Shaping a nanobody for a UPF0033 protein

How does a binder cover an oily patch without stranding the charges beside it? The site on this UPF0033 domain-containing protein from Oscillospiraceae is largely helical, and it mixes leucine, methionine and valine with glutamate, lysine and arginine. Nonpolar side chains benefit from being shielded from water, while charged ones need a partner if water is taken away.

The target sequence is: METIKVDARGLSCPQPVLLTMEALKQDAARYEILVDDHTAQQNVTRYLQKAGKTVTVSESGDSVTLSAE

The starting binder, a nanobody of 122 residues, is: QVQLQESGGGLVQAGGSLRLSCAVSGSISSILLVGWYRQAPGKQREFVASITSGGIIRYRDSVKGRFTISRDNAKNTVYLQMNSLKPEDTAVYYCNAQAADSYDIGDIEDYWGQGTQVTVSS

Here is the predicted structure of the unmutated complex.
């Protein structure tokens, strides 16, 4: 089972969501999206939840990893 | 609202080159990302390349160095230059656009073309 990882840190709205949508077009067991601002976190989380995923948040320093299954 | 038409596919010998075109029409100003995907018989659809309106480009690892995505804004067309083609690249190639609804900010929709066949013979 594969995990698809997306590094969306430093990207301005709406690019983090665009890259997340791109990743979800490929079939994978798990997706990990790395963001570094609150707006990106909210927008990517909302998109993943709309796509039927359960989202788990993990914080490290200024970065947040959004894990979706 | 957004319409995509792929062209440029065909039959080519291994080691050869093709350039695919994705002509975009309709609500063009709402396009945020254009991507290429491919699907071979009996296989899952796989990502090939994408370019955002802001100029961020991504490639599938297996095509890096061989394929180049580009955009001509004057023609509203996105290209995929495919060099050093291998039989494993044989697939139907699809263009995808992610577009925002101009009346509903934050709603991003997918649009797909009909696909163009690429066949690479040995």
């Amino acid at each position: 089972m594969e995990t698809i990882k997306v590094d969306a840190r430093g990207l301005s709205c709406p690019q983090p969501v665009l890259l997340t949508m791109e990743a979800l077009k490929q079939d994978a067991a798990r997706y990990e999206i790395l963001v570094d601002d609150h707006t990106a976190q909210q927008n990517v989380t909302r998109y993943l939840q709309k796509a039927g995923k359960t989202v788990t948040v993990s914080e490290s320093g200024d970065s947040v990893t959004l894990s979706a299954e | 609202q957004v319409q995509l038409q792929e062209s440029g596919g065909g039959l080519v010998q291994a080691g050869g080159s093709l350039r695919l075109s994705c002509a975009v029409s309709g609500s063009i100003s709402s396009i945020l990302l254009v991507g290429w995907y491919r699907q071979a018989p009996g296989k899952q659809r796989e990502f090939v390349a994408s370019i955002t309106s802001g100029g961020i480009i991504r490639y599938r690892d297996s095509v890096k160095g061989r394929f180049t995505i580009s955009r001509d804004n004057a023609k509203n067309t996105v290209y995929l230059q495919m060099n050093s083609l291998k039989p494993e690249d044989t697939a139907v190639y699809y263009c995808n656009a992610q577009a925002a609804d101009s009346y509903d900010i934050g709603d991003i929709e997918d649009y797909w073309g009909q696909g163009t066949q690429v066949t690479v013979s040995s």

All structures and outcomes here come from computation, with no experiment behind them. Residues are numbered sequentially along each chain, without an antibody numbering scheme.

At the start, the binder's Leu32 and Leu33, in the CDR1 loop, rest on the target's Leu18. Ser50 and Arg58 in CDR2 pair with the target's Glu22, while Gln98 and Ile108 in CDR3 cover the target's Leu18 and Met21. Several framework and CDR3 side chains gather around the target's Lys25. Every replacement is made in the binder, and each candidate is built on and compared with the current lead, the best design so far.

1. Will Ile105→Val + Gly106→Leu let the binder engage the target more strongly? Yes, it is predicted to bind more strongly. Neither CDR3 position had a steady contact before. Now Val105 lies against the target's Pro14, Val17 and Asn43, while Leu106 leans on the target's Arg46 and Tyr47 and makes a backbone hydrogen bond to its Lys50. The added nonpolar burial probably helps, though the two contributions cannot be separated. This candidate becomes the current lead.

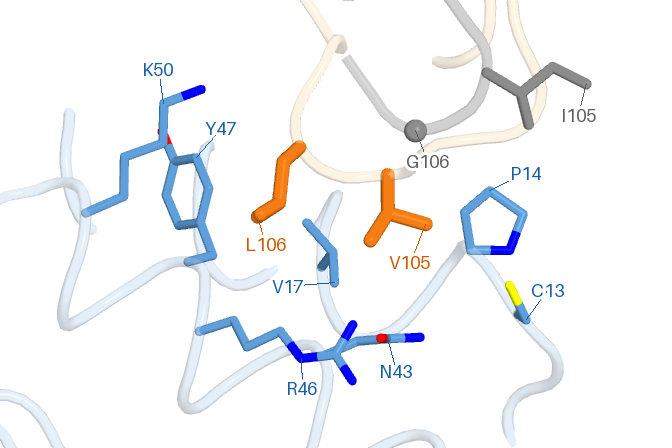
Ile105→Val + Gly106→Leu near the target's Pro14, Val17, Arg46 and Tyr47, with the old binder laid onto the new pose, old side chains gray, new ones orange and target residues blue. Only one of the repeated predictions is pictured each time, with dashes for its possible hydrogen bonds; some don't hold up in repeat predictions, and the text doesn't count them.

2. True or false: Ser50→Phe + Ile108→Thr would cost the binder some of its binding. True, the model has it losing binding. Phe50 covers the target's Leu19 and Glu22 but cannot supply serine's hydrogen bond to that glutamate. Thr108 keeps the target's Met21 and lets go of Leu18. The framework shifts too: Tyr37 picks up the target's Glu22, while Arg45 and Phe47 lose hydrogen bonds to the target. Either replacement could be responsible, and neither is kept.

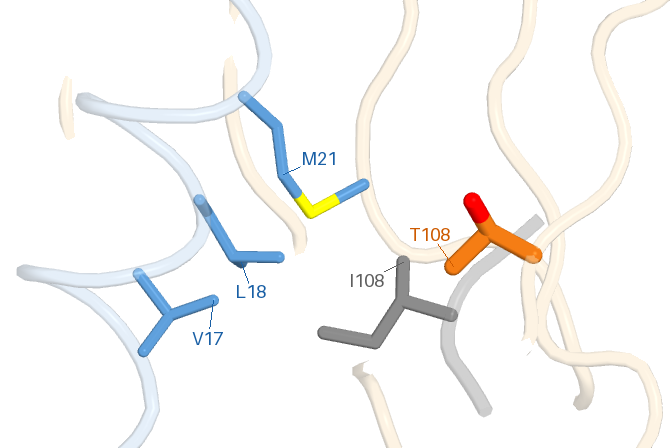
Ile108→Thr beside the target's Val17, Leu18 and Met21.

3. If we make Ile108→Val, do we lose affinity? Yes, predicted affinity falls. Valine, one carbon shorter, still touches the target's Met21 but no longer reaches Leu18, and the binder's Gln98 stops packing against that leucine too. The smaller side chain seems to leave this nonpolar patch less well filled. Ile108 stays.

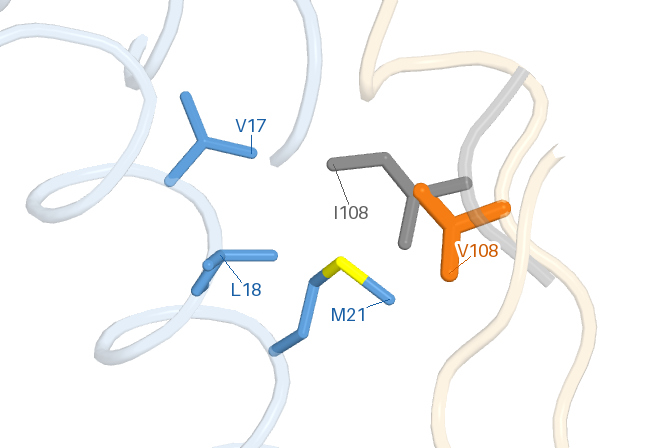
Ile108→Val with the target's Val17, Leu18 and Met21.

4. Will Leu33→Pro + Thr52→Ser + Gly54→Asp + Leu106→Ile strengthen the binder's hold? No, the predicted hold is far weaker, and no reliable bound arrangement emerges. In the current lead, Leu33 sits on the target's Leu18, Thr52 hydrogen-bonds to the target's Gln15, Gly54 grazes that glutamine, and Leu106 meets the target's Arg46 and Tyr47. Proline might distort CDR1, but any of the four could contribute. All are dropped.

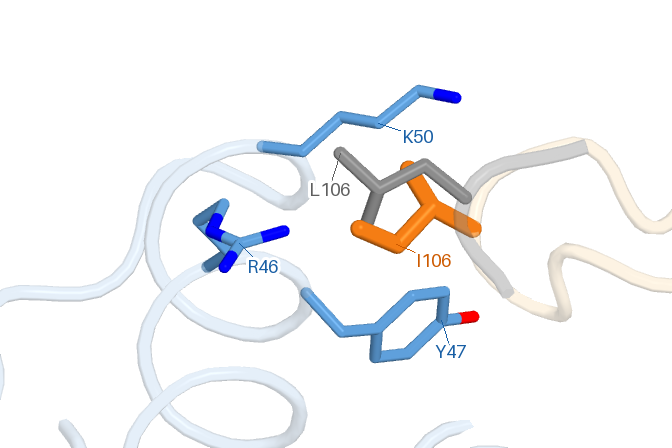
Leu106→Ile near the target's Arg46, Tyr47 and Lys50.

5. True or false: Arg58→Lys + Ile108→Trp would weaken binding. True, and the predicted loss is large, with the binder's position left uncertain. Arg58 had lain along the target's Leu19 and formed a salt bridge with Glu22, and Ile108 had covered the target's Leu18 and Met21. Lysine keeps the charge in a different shape, and tryptophan needs much more room. This pair alone cannot show which matters more, and the current lead stands.

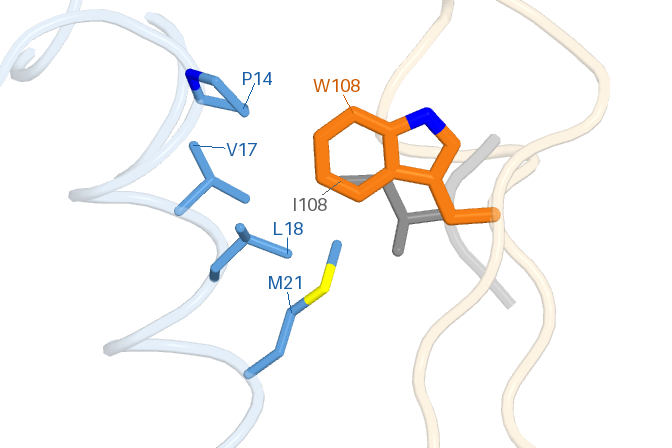
Ile108→Trp among the target's Pro14, Val17, Leu18 and Met21.

6. If we make Gly54→Val, do we lose affinity? No, the prediction is that we gain it. Like the glycine before it, this CDR2 valine only brushes the target's Gln15, but the binder's nearby Thr52 now packs against that glutamine. Valine restricts the backbone more than glycine and may steady the loop, although the contacts explain little. Val54 joins the current lead.

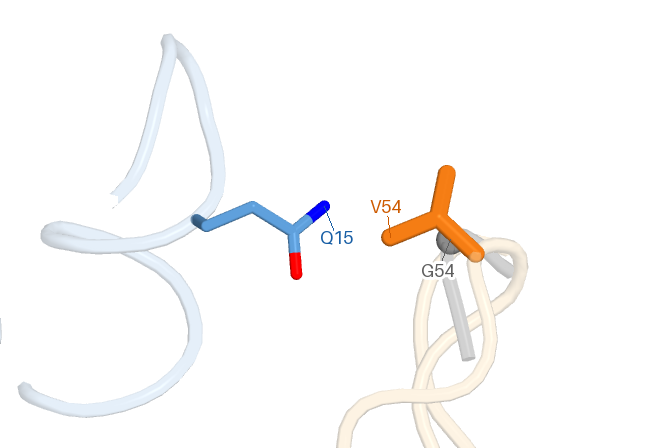
Gly54→Val next to the target's Gln15.

7. Will Gln98→His let the binder engage the target more strongly? No, it is expected to bind far less strongly, and the model cannot place it with confidence. Gln98 lies across the target's Leu18 and Met21 and hydrogen-bonds to the backbone of that leucine. A rigid polar ring may fit poorly where a flexible chain lay. Histidine is not kept.

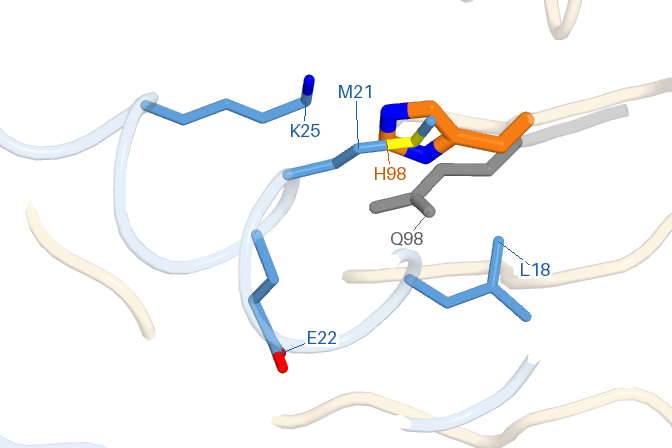
Gln98→His beside the target's Leu18, Met21, Glu22 and Lys25.

8. True or false: Asn96→Tyr + Gln98→Ile would cost the binder some of its binding. True, much of the predicted binding goes, and no dependable complex is found. Asn96 had rested against the target's Lys25, close to where Gln98 meets the target's Leu18 and Met21. A large ring and a chain that branches beside the backbone could each crowd this stretch. Both are set aside.

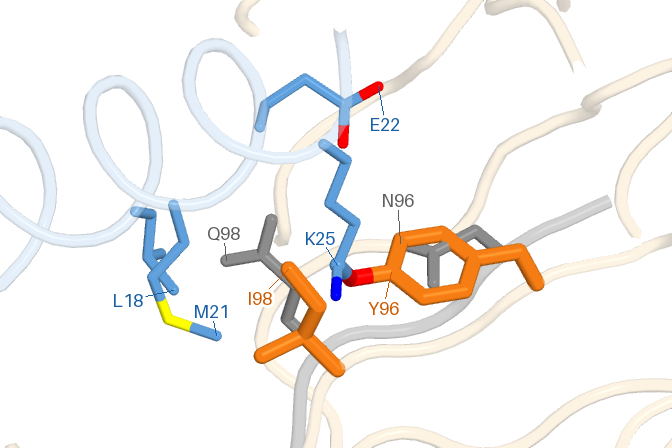
Asn96→Tyr + Gln98→Ile facing the target's Leu18, Met21, Glu22 and Lys25.

9. If we make Ile108→Trp by itself, do we lose affinity? Yes, computed affinity falls steeply. Tryptophan touches more of the target than isoleucine does, adding Pro14 and Val17 to Leu18 and Met21, but the binder's Gln98 loses its packing on that leucine. The ring may disturb its neighbors' fit, and it could account for much of the loss in candidate 5. With valine also worse, the position appears sensitive to size in both directions. Ile108 remains.

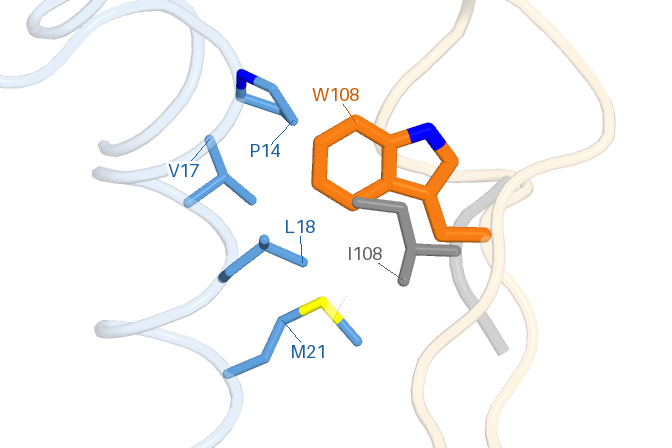
Ile108→Trp against the target's Pro14, Val17, Leu18 and Met21.

10. Will Gln98→Leu tighten the binder's grip? No, it is predicted to bind about as strongly. Leucine keeps the contacts with the target's Leu18 and Met21 and gives up the hydrogen bond. That bond is apparently dispensable when a suitable nonpolar chain fills the space, which points toward shape as histidine's difficulty. The current lead keeps Gln98.

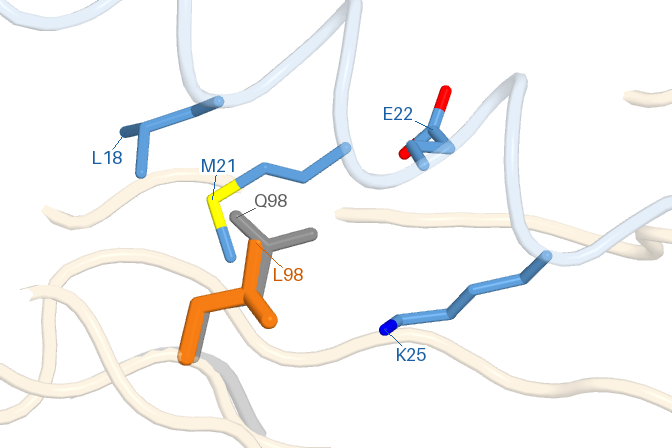
Gln98→Leu with the target's Leu18, Met21, Glu22 and Lys25.

11. True or false: Leu33→His + Asn96→Asp would reduce binding. True, modelled binding drops sharply. His33 stays on the target's Leu18 and adds a hydrogen bond to Glu22, while Asp96 forms a salt bridge with the target's Lys25. However, the binder's Phe47 and Gln98 lose their hydrogen bonds to the target's Gln26 and Leu18. The new polar pairs may not repay the cost of shedding water and unsettling their neighbors. Neither replacement is carried forward.

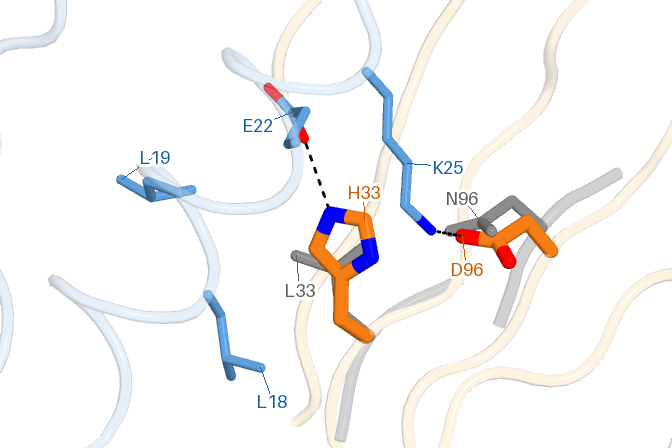
Leu33→His + Asn96→Asp near the target's Leu18, Leu19, Glu22 and Lys25.

12. If we make Leu33→Met + Gln98→Leu + Ala100→Arg + Ser102→Gly, do we lose affinity? No, predicted affinity rises greatly. Met33 takes over the contact with the target's Leu18, and Leu98 covers the target's Leu18 and Met21 without glutamine's hydrogen bond. Arg100 just skims the target's Pro14, and position 102 still has no steady contact. Further along CDR3, Val105 leaves the target's Val17 and settles against Pro14, while Leu106 exchanges the target's Lys50 for Val17. The loop may be better seated. Leu98 alone made little difference, so the gain seems to need at least one of the others, but we cannot say which. All four enter the current lead.

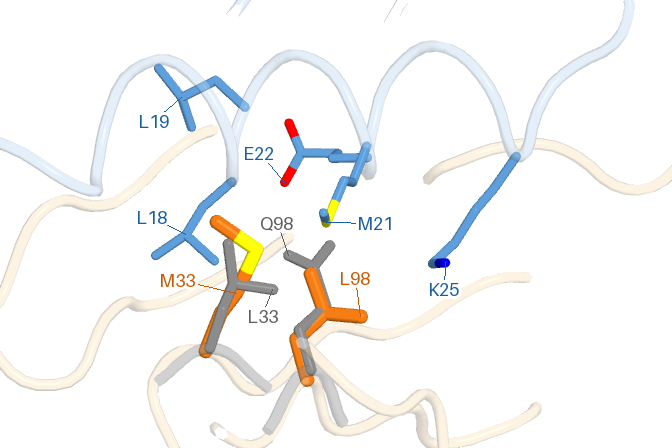
Leu33→Met + Gln98→Leu beside the target's Leu18, Leu19, Met21, Glu22 and Lys25.

13. Will Val105→Leu let the binder engage the target more strongly? No, far less strongly by prediction. Both side chains touch the target's Cys13, Pro14 and Asn43, so the contacts do not explain the drop. One possibility is that this niche suits a compact side chain and leucine is too long. Val105 stays.

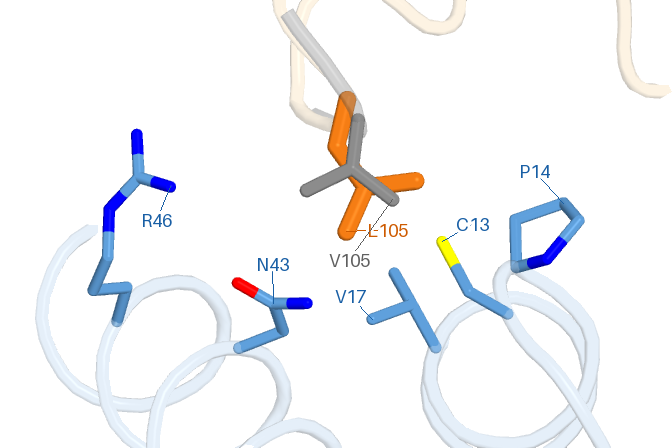
Val105→Leu among the target's Cys13, Pro14, Val17, Asn43 and Arg46.

14. True or false: Met33→Arg + Val34→Thr + Val105→Pro + Leu106→Gly would cost the binder some of its binding. True, the computed loss is severe, and no trustworthy placement results. Arginine puts a charge where Met33 met the target's Leu18, and proline constrains the loop where Val105 met the target's Pro14. Glycine removes the side chain that covered the target's Val17, Arg46 and Tyr47, whereas Val34 had no steady contact to lose. The causes cannot be untangled, and the current lead is unchanged.

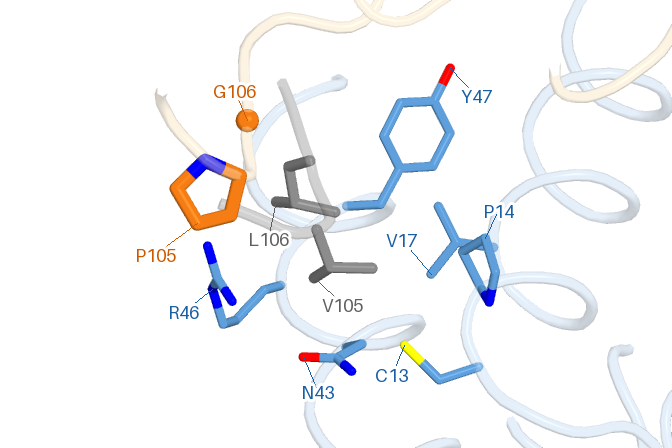
Val105→Pro + Leu106→Gly laid onto the earlier design's pose, near the target's Pro14, Val17, Arg46 and Tyr47.

15. If we make Ser50→Trp + Val54→Ile + Asn96→Tyr + Leu106→Tyr, do we lose affinity? Yes, predicted affinity plunges, and the binder has no convincing position. All four side chains grow. Rings take the place of Ser50 at the target's Glu22, Asn96 at its Lys25 and Leu106 at its Val17, Arg46 and Tyr47, while Val54 had scarcely reached the target. Crowding is plausible, though no single replacement can be blamed. None is kept.

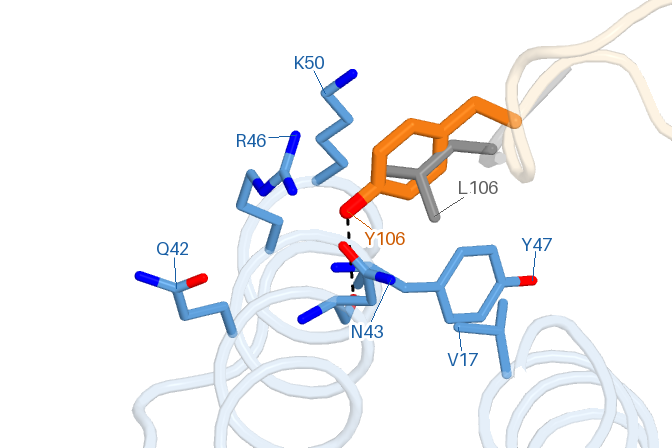
Leu106→Tyr beside the target's Val17, Asn43, Arg46, Tyr47 and Lys50.

16. Will Arg58→Lys alone strengthen binding? No, the model gives weaker binding. Lysine preserves both the contact with the target's Leu19 and the salt bridge with Glu22, so no lost partner explains the result. Arginine's broad, flat tip can offer a carboxylate two hydrogen bonds at once and may simply pair better. Arg58 is retained.

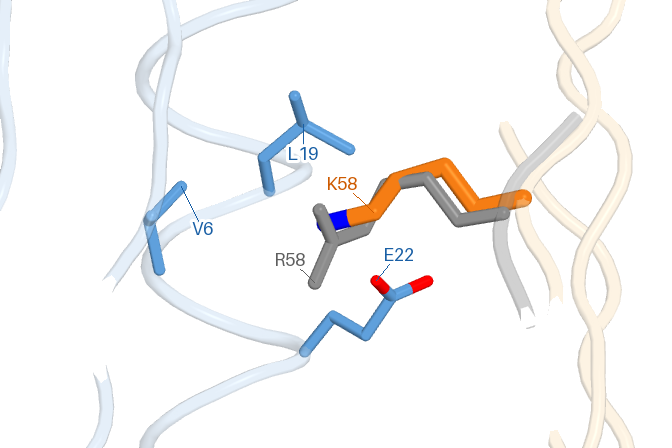
Arg58→Lys with the target's Val6, Leu19 and Glu22.

17. True or false: Ile28→Val + Asp101→Ser would cost the binder some of its binding. False, predicted binding holds about level. Neither position 28 in CDR1 nor position 101 in CDR3 has a steady target contact before or after, which probably explains the tolerance. The current lead stays as it is.

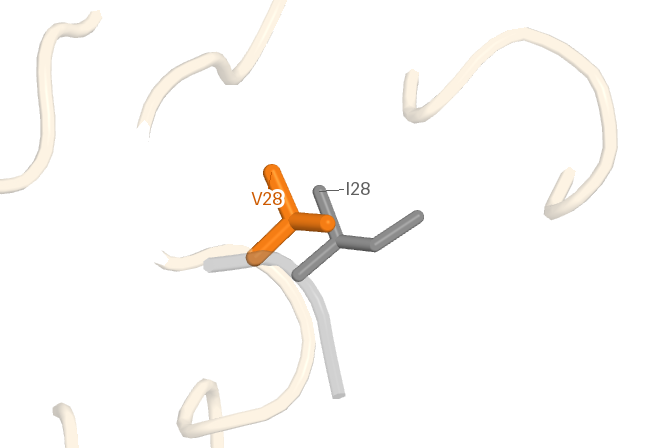
Ile28→Val, with no target residue close enough to be drawn.

The best design overall is candidate 12, which carries Leu33→Met + Gly54→Val + Gln98→Leu + Ala100→Arg + Ser102→Gly + Ile105→Val + Gly106→Leu. It is predicted to bind far better than the starting nanobody, and its interface is modelled with confidence.

Its sequence is: QVQLQESGGGLVQAGGSLRLSCAVSGSISSILMVGWYRQAPGKQREFVASITSVGIIRYRDSVKGRFTISRDNAKNTVYLQMNSLKPEDTAVYYCNALARDGYDVLDIEDYWGQGTQVTVSS

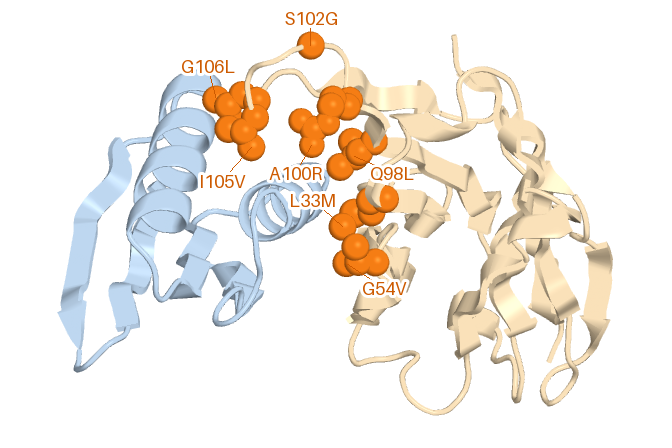
The whole final complex, with the target pale blue, the binder pale orange and the side chains that differ from the start as orange spheres.

What, then, does this target want from a binder? The predictions favor medium-sized nonpolar side chains over the target's Leu18 and Met21, supplied here by the binder's Leu32, Met33, Leu98 and Ile108, with glutamine also tolerated at 98. They favor a CDR3 that reaches further across the site, with a compact Val105 at the target's Cys13, Pro14 and Asn43, and Leu106 on the target's Val17, Arg46 and Tyr47. Valine is also preferred to glycine at binder position 54, on the edge of the interface.

In the favored design, the target's charges have partners. Its Glu22 meets the binder's Ser50 and Arg58, with arginine preferred to lysine, and its Arg46 pairs with the binder's Asp104. Its Lys25 forms a salt bridge with the binder's Asp110 and is flanked by the binder's Tyr37, Asn96 and Trp112. The framework's Arg45 and Phe47 add hydrogen bonds to the target's Lys25 and Gln26.

The predictions argue against valine or tryptophan at binder position 108, histidine at 98 and leucine at 105. Rings at 50, 96 and 106 also fare poorly, though only in combinations that leave their individual effects unknown. Throughout, the models favor a close fit of size and shape over extra bulk or additional polar pairs.